Nanobody design against an eL8/eL30-family protein from Staphylococcus felis

The target is a ribosomal protein eL8/eL30/eS12/Gadd45 domain-containing protein from Staphylococcus felis, possibly just one domain of it. Its binding site is made mostly of helices and loops. Nothing here has been tested in an assay: the structures and all effects on binding are a model's predictions.

Target sequence: MNHQSFLNFLGIAMRAGKVKTGEAVILTELKKKQLKLVLIAKDASKNTQHQMINKCNTYQIPYRIVCDRFELGNALGKSARVNVGITDQGFAKKLISMIDE

Starting nanobody: QVQLVESGGGSVQPGGSLRLSCVVSGYGLSDYLIGWFRQVPGKGLEWVSGIRWEDGDTYYADSVKGRFTISQDNAKNTVYLQMNSLKPEDTAMYYCAALSDDDDFPSLYDYWGKGTQVTVSS

Backbone model:
């Protein structure tokens, strides 16, 4: 994966209004079936990763573990983000293809 | 309840080295990313490096990759930041922090030391 290209594209998704952040917001959007992808920071503990993965599996939403929380936050114009939700299928598919190559 | 005490700051010429120490005490340390931030007066905090207490996985900001190494000695409850090839732009107050996985930053569940000054100048 080209790290900088991925983060730049995530920033484009944010500017397009297709990104949600914050665990409570992401859980609400998962229940509403409004998320198409969840990104989880690599530097989160195993417990944190497992809890979010279980919820993504419950609502049948794909997830990827990528980047650290500061890389994700900076891409979104924020300081740090452990959990990031993508609300648009097109952006989600492109982000996944960049991660999976 | 986590307490962090930094030491090892000082003055050094460009190209020099320093090792910072952060002594960590408290419960539940396996739940935290222990790391370093730095701040130049009048600027915001900049992420530097972190280590997962539970498994020792390390993370670095791009600006310090290849020059700084974070490590831990669990017997001494200490995290080290070895800073090599120091540049004037590394001059800052360096803070040790224990970061929760809460999405809010700063978080009510994060803990911070008081800082140690690093000055890199001719």
């Amino acid at each position: 994966m080209n790290h900088q290209s991925f983060l730049n594209f995530l920033g484009i998704a944010m500017r397009a209004g297709k990104v949600k952040t914050g665990e409570a917001v992401i859980l609400t959007e998962l229940k509403k079936k409004q998320l198409k992808l969840v990104l989880i920071a690599k530097d989160a503990s195993k417990n944190t990763q497992h809890q979010m993965i279980n919820k993504c599996n419950t609502y049948q939403i794909p997830y990827r573990i990528v980047c650290d929380r500061f890389e994700l936050g900076n891409a979104l114009g924020k300081s740090a983000r452990v959990n990031v939700g993508i609300t648009d299928q097109g952006f989600a598919k492109k982000l996944i293809s960049m991660i999976d190559e | 309840q986590v307490q962090l005490v930094e030491s090892g700051g000082g003055s050094v010429q460009p190209g020099g080295s320093l090792r910072l120490s952060c002594v960590v005490s408290g419960y539940g340390l396996s739940d935290y990313l222990i790391g370093w931030f730095r701040q130049v007066p009048g600027k915001g905090l900049e992420w530097v490096s972190g280590i997962r207490w539970e498994d020792g996985d390390t993370y670095y900001a791009d600006s310090v990759k290849g020059r700084f190494t974070i490590s831990q000695d669990n017997a001494k409850n200490t995290v080290y930041l070895q800073m090599n090839s120091l540049k004037p732009e590394d001059t800052a107050m360096y803070y040790c922090a224990a970061l929760s996985d809460d999405d809010d930053f700063p978080s009510l569940y994060d803990y911070w030391g008081k800082g140690t000054q690093v000055t890199v100048s001719s």

On the target, the site spans G22 to A24, K42 to Q49, D68 to F70, and A80 to N83. In the starting binder, framework F37 and W47 and CDR3 L99 and F105 gather around target F70. L33 in CDR1 and R52 and Y59 in CDR2 meet target D43 and its neighbors, while D101 and D103 in CDR3 supply hydrogen bonds. Each trial mutates the template, meaning the best binder so far, and mutations carry forward only when they improve on it.

Trial 1, L33M, ranks worse than the starting design. The CDR1 leucine rests against target D43, and with methionine the binder cannot be placed reliably. A more flexible side chain may fit these surroundings less well, but there are no new contacts to check that against.

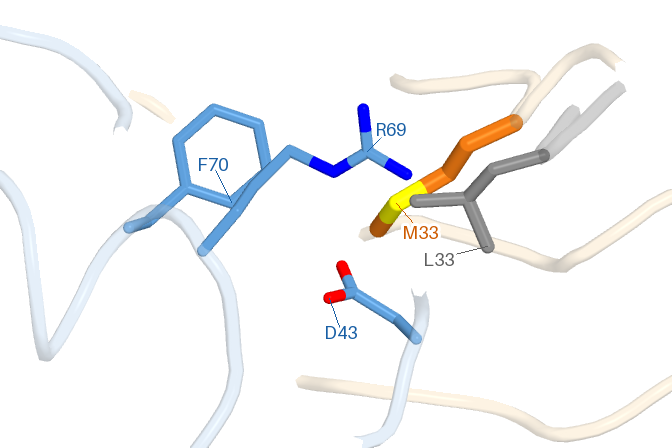
Binder L33M near target D43, R69 and F70, with the old side chain in gray, the new one in orange and target residues in blue. The close-ups each come from a single predicted structure, whose polar contacts are dashed; the text goes by what most predictions agree on, which may be fewer bonds.

Trial 2, S100L, is computed to be unfavorable. This CDR3 serine hydrogen-bonds to target R69 through its backbone, which leucine could also do. The variant's placement is uncertain, and the contacts do not explain the loss.

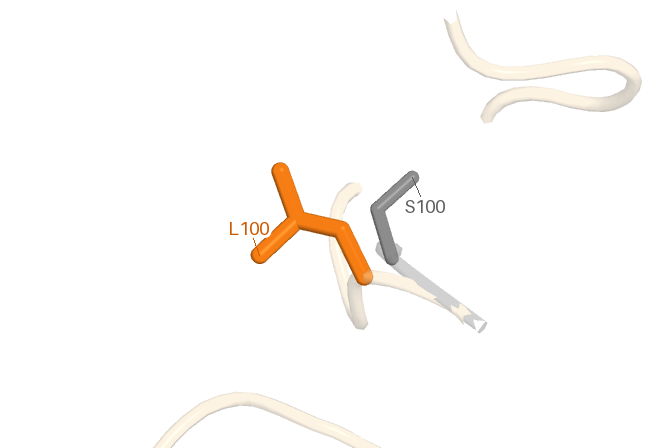
Binder S100L, overlaid on the template's pose.

Trial 3, E54Y+D101T, ranks far worse. E54 in CDR2 only grazes target S45 and K46, whereas D101 in CDR3 sits against target A44 and T48, hydrogen-bonds to S45 and T48, and forms a salt bridge with R69. Threonine lacks the charge and reach for that network. This is the likelier cause, though the mutations are not separated and no dependable complex emerges.

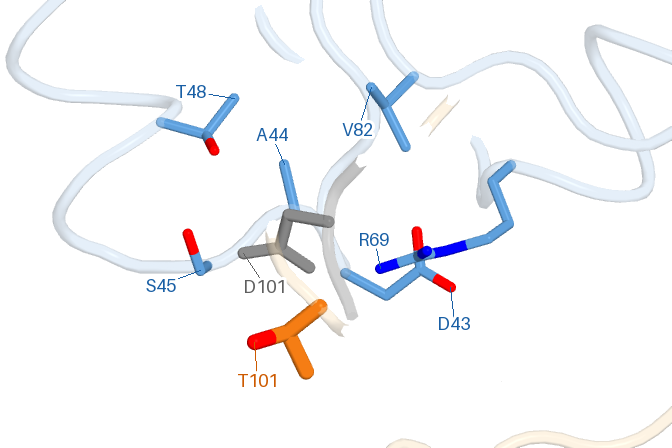
Binder D101T among target A44, S45, T48 and R69.

Trial 4, L33M+R52E, ranks far better and becomes the template. In CDR2, R52 touched target D43 and S45 and bonded to the D43 backbone, but held its positive charge near target R69. E52 lies against target S45 and K46 and bonds to the K46 backbone, while M33 touches target D43 and S45. Since L33M alone ranked worse, the gain points to R52E, at least alongside methionine. An acid plausibly suits this basic neighborhood by removing the repulsion.

The pose also shifts. Framework L45 now meets target F70, and binder W47 leaves F70 for target D43 and a backbone hydrogen bond to D68. Binder Y59 loses its hold on target K42.

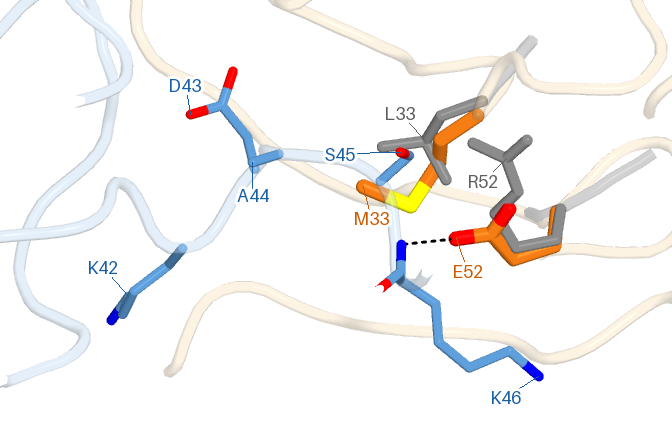
Binder L33M+R52E beside target D43, S45 and K46, with the old binder overlaid on the new pose.

Trial 5, D31H+M33K, is computed to be strongly unfavorable. In the template's CDR1, D31 brushes target S45 and N47, and M33 leans on target D43 and S45. The variant has no trustworthy pose. Trading away an acid and adding a lysine may suit the basic site poorly, but neither mutation can be blamed alone.

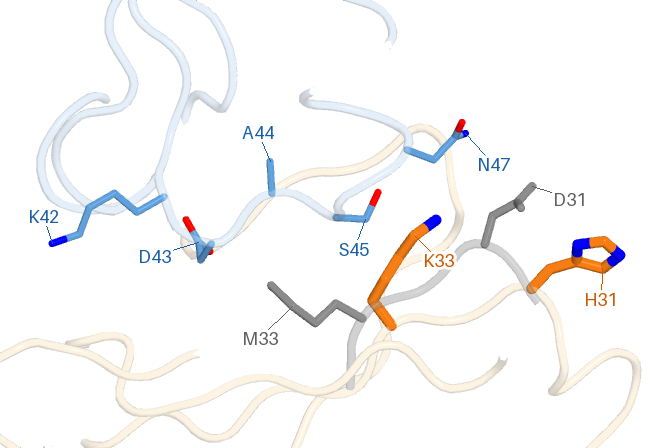
Binder D31H+M33K on the template's pose, near target D43, S45 and N47.

Trial 6, D31L+Y59Q, ranks far worse. Both original residues make only marginal contact, D31 with target S45 and N47 and Y59 with target K46. Such light contacts do not account for so large a drop, and the variant cannot be positioned with confidence.

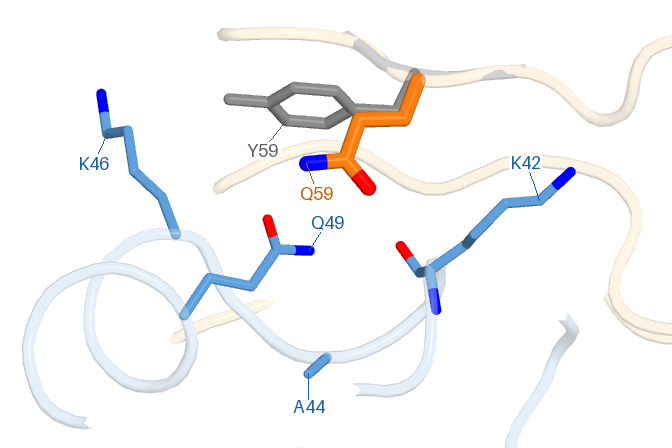
Binder Y59Q on the template's pose, near target K42, A44, K46 and Q49.

In trial 7, D55R+D104G is computed to be highly unfavorable. D55 in CDR2 forms a salt bridge with target K46, and D104 in CDR3 touches target G22 and bonds to the backbone of E23 and A24. Arginine would reverse the charge facing K46, and glycine would remove the other carboxylate. Either could explain why no settled pose is found.

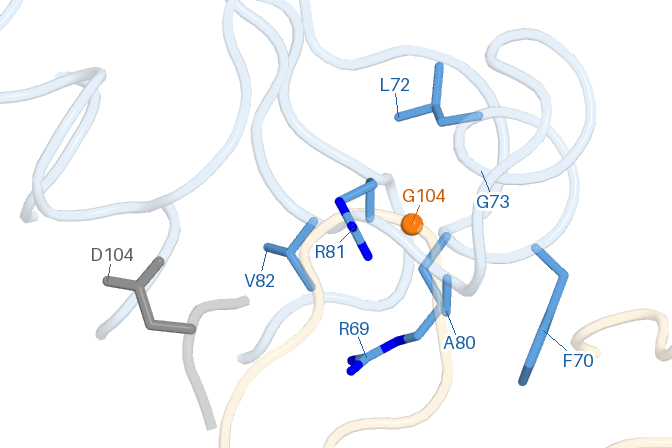
Binder D104G on the template's pose, with target R69, F70 and A80 to V82.

Trial 8, D55L+S100G, ranks far worse. Leucine cannot keep the salt bridge to target K46, and glycine may loosen the CDR3 backbone that bonds to target R69. With paired mutations and an uncertain structure, both remain inferences.

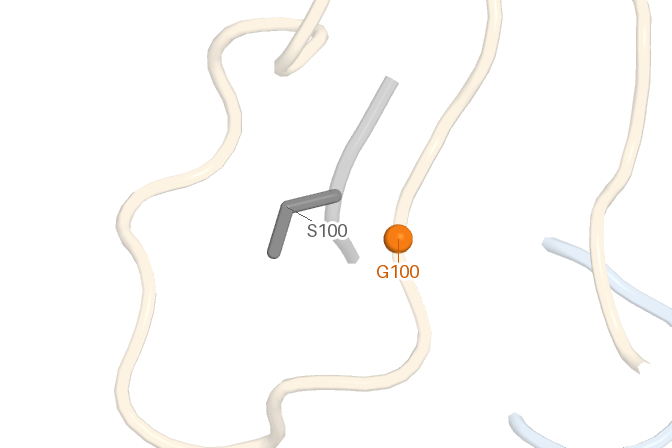
Binder S100G, superimposed on the template's pose.

Trial 9, S100E, is computed to be strongly unfavorable. An acid might seem a good partner for target R69, but the serine's bond to that residue comes from the main chain, so its side chain need not face the charge. The variant yields no reliable contacts, and the cause stays open.

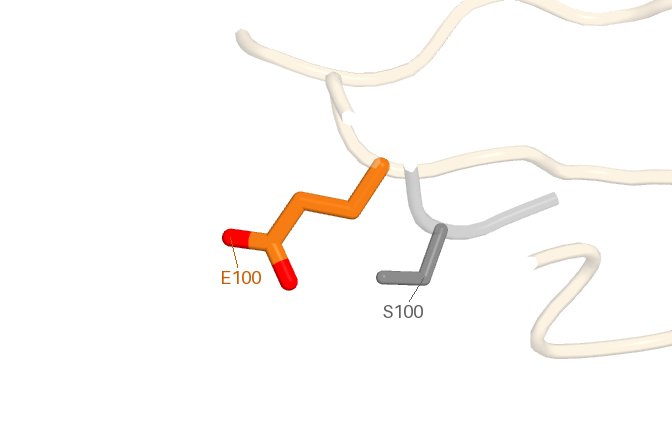
Binder S100E, shown in the template's pose.

Trial 10, M33D, ranks far worse. Methionine offers a neutral, adaptable surface to target D43 and S45. Aspartate is shorter and would bring a negative charge toward D43, which may be why the binder no longer docks convincingly. Local partners seem to matter more than the site's overall charge.

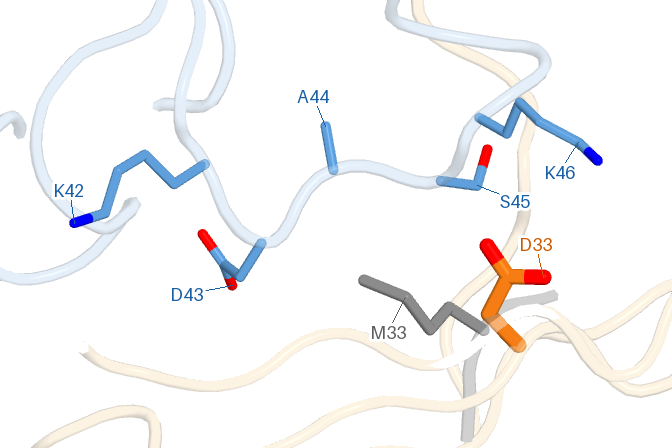
Binder M33D on the template's pose, beside target K42 to K46.

With M33L+D101K, trial 11 ranks far worse. Position 33 returns to its starting leucine, while lysine replaces the aspartate that bonds to target S45 and T48 and pairs with R69. No credible pose results. Charge reversal beside R69 is the probable cause, though the leucine may contribute.

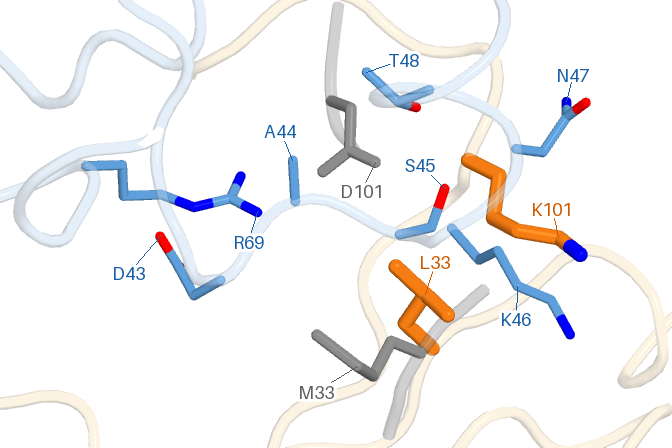
Binder M33L+D101K on the template's pose, near target D43, S45, T48 and R69.

Trial 12, Y59R, is computed to be favorable and joins L33M+R52E in the template. The CDR2 tyrosine only skimmed target K46. Arginine hydrogen-bonds to the backbone of target K42 and A44 and to Q49. Its long side chain, tipped with hydrogen-bond donors, appears to reach acceptors that tyrosine left unused in this pose.

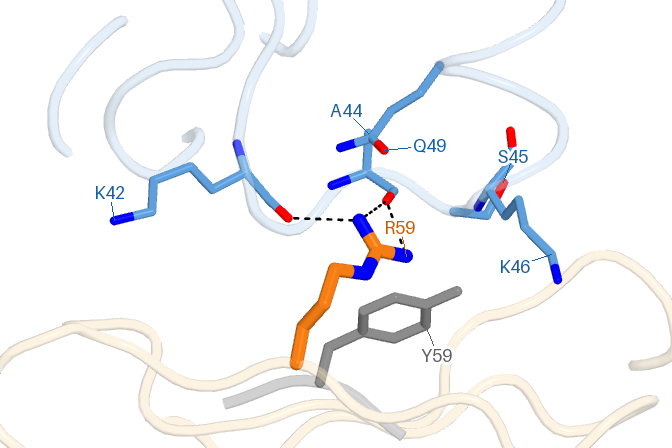
Binder Y59R with target K42, A44, K46 and Q49.

Trial 13, Y32L+D103P, ranks far worse than the updated template. Position 32 in CDR1 has no lasting target contact as either residue. D103 in CDR3 lies along target R81 and V82 and bonds to the backbone of V82 and N83, whereas proline touches target G22 and E23 without those bonds. Binder D104 also loses its contact with target G22 and its bond to E23, and binder M33 leaves target D43. The lost CDR3 bonds suggest that proline does the damage, although Y32L could affect CDR1's shape.

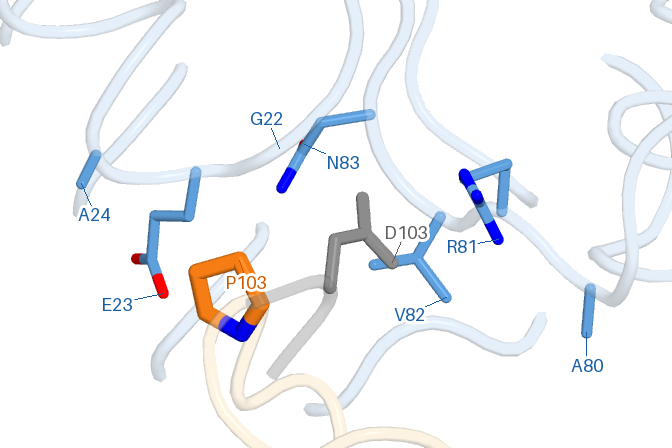
Binder D103P with target G22 to A24 and A80 to N83.

Trial 14, L99E+D104N, is computed to be very unfavorable. L99 in CDR3 nestles against target R69 and F70, so glutamate would put a charge into a largely hydrophobic contact. Asparagine at 104 would relieve a like-charge approach to target E23, but might bond less well to the E23 and A24 backbone. The pose is unresolved, and the two effects cannot be told apart.

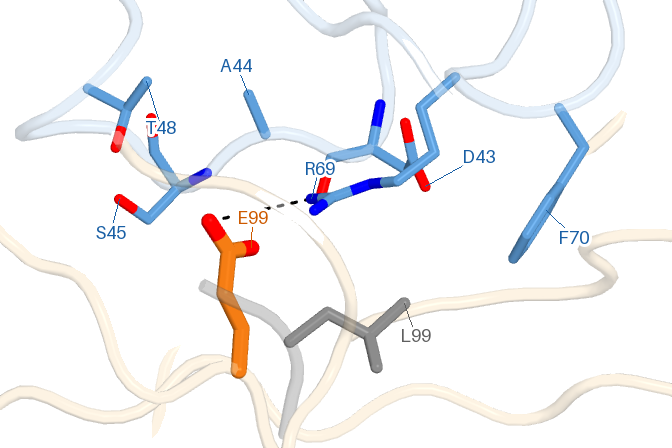
Binder L99E near target D43, T48, R69 and F70.

Trial 15, S100H, ranks far worse. The backbone bond to target R69 survives, but binder M33 loses contact with target D43, and binder D104 no longer rests against target E23. Leucine, glutamate and histidine each fare worse as single mutations here, suggesting that the small serine supports the loop's shape.

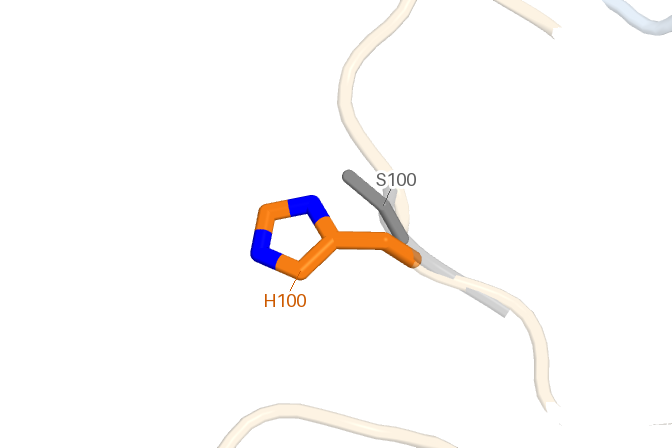
Binder S100H, with no target residue near enough to be drawn.

For trial 16, D55K is computed to be strongly unfavorable. The salt bridge to target K46 disappears, and lysine finds no stable partner. Binder R59 gains contact with K46 but loses its bond to target K42, while binder M33 and L45 part from target D43 and F70, respectively. This single mutation supports a preference for an acid at 55, consistent with the paired trials containing D55R and D55L.

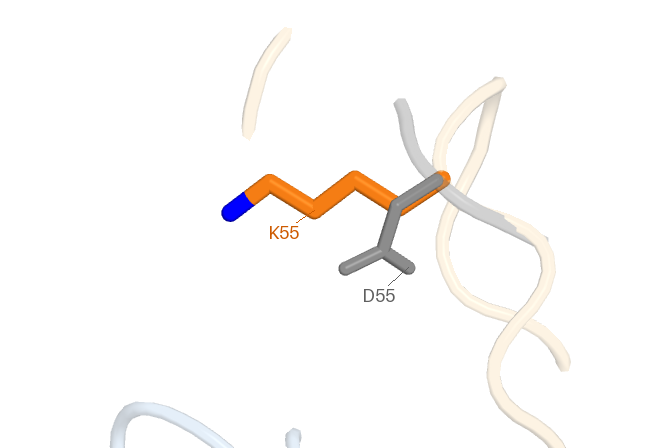
Binder D55K, with the old binder overlaid on the new pose.

Trial 17, D103E+D104N, ranks far worse. E103 keeps the aspartate's contacts with target R81, V82 and N83, but N104 lets go of target G22, E23 and A24. Binder D57 also loses a salt bridge to target K46, and binder M33 its contact with target D43. The pattern implicates D104N without isolating it. A carboxylate may suit the backbone at the start of the E23 helix well enough to outweigh the nearby like charge.

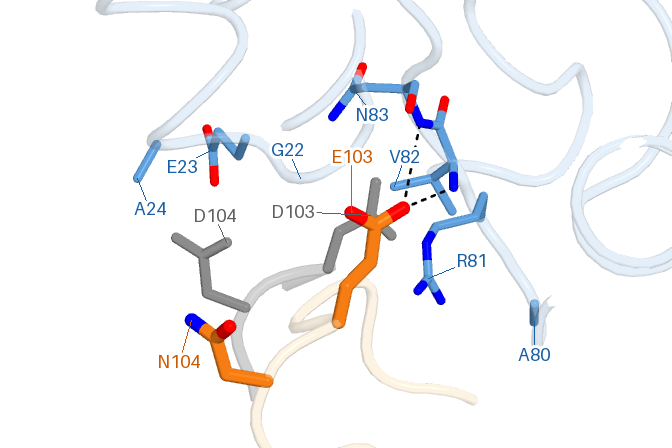
Binder D103E+D104N with target G22 to A24 and A80 to N83.

The best design overall is L33M+R52E+Y59R, which ranks far better than the start and has a confidently predicted interface.

Final sequence: QVQLVESGGGSVQPGGSLRLSCVVSGYGLSDYMIGWFRQVPGKGLEWVSGIEWEDGDTRYADSVKGRFTISQDNAKNTVYLQMNSLKPEDTAMYYCAALSDDDDFPSLYDYWGKGTQVTVSS

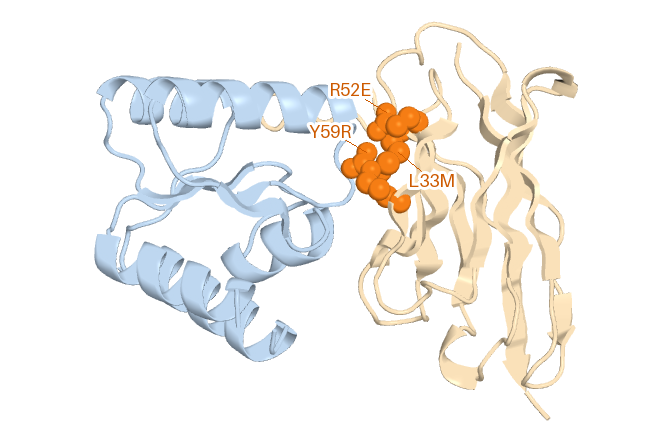
The whole final complex, with the target in pale blue, the binder in pale orange and the side chains of L33M+R52E+Y59R as orange spheres.

The predictions favor a binder that meets target K46 with an acidic CDR2, through E52, D55 and D57, and places arginine at 59 to bond to target Q49 and the K42 and A44 backbone. In CDR3 they favor keeping D101 for target S45, T48 and R69, D103 for the V82 and N83 backbone, and D104 for the E23 and A24 backbone, although the evidence for these aspartates comes from paired mutations. Target F70 is covered by hydrophobic binder residues F37, L45, L99 and W112, of which only L99 was varied. Binder position 100 does best as serine, and methionine at 33 is supported only in the company of E52.

The changes to avoid, by these predictions, are a positive charge at binder position 52 or 55, an acid at 33 beside target D43, a larger side chain at 100, and probably any loss of the carboxylates at 101, 103 and 104.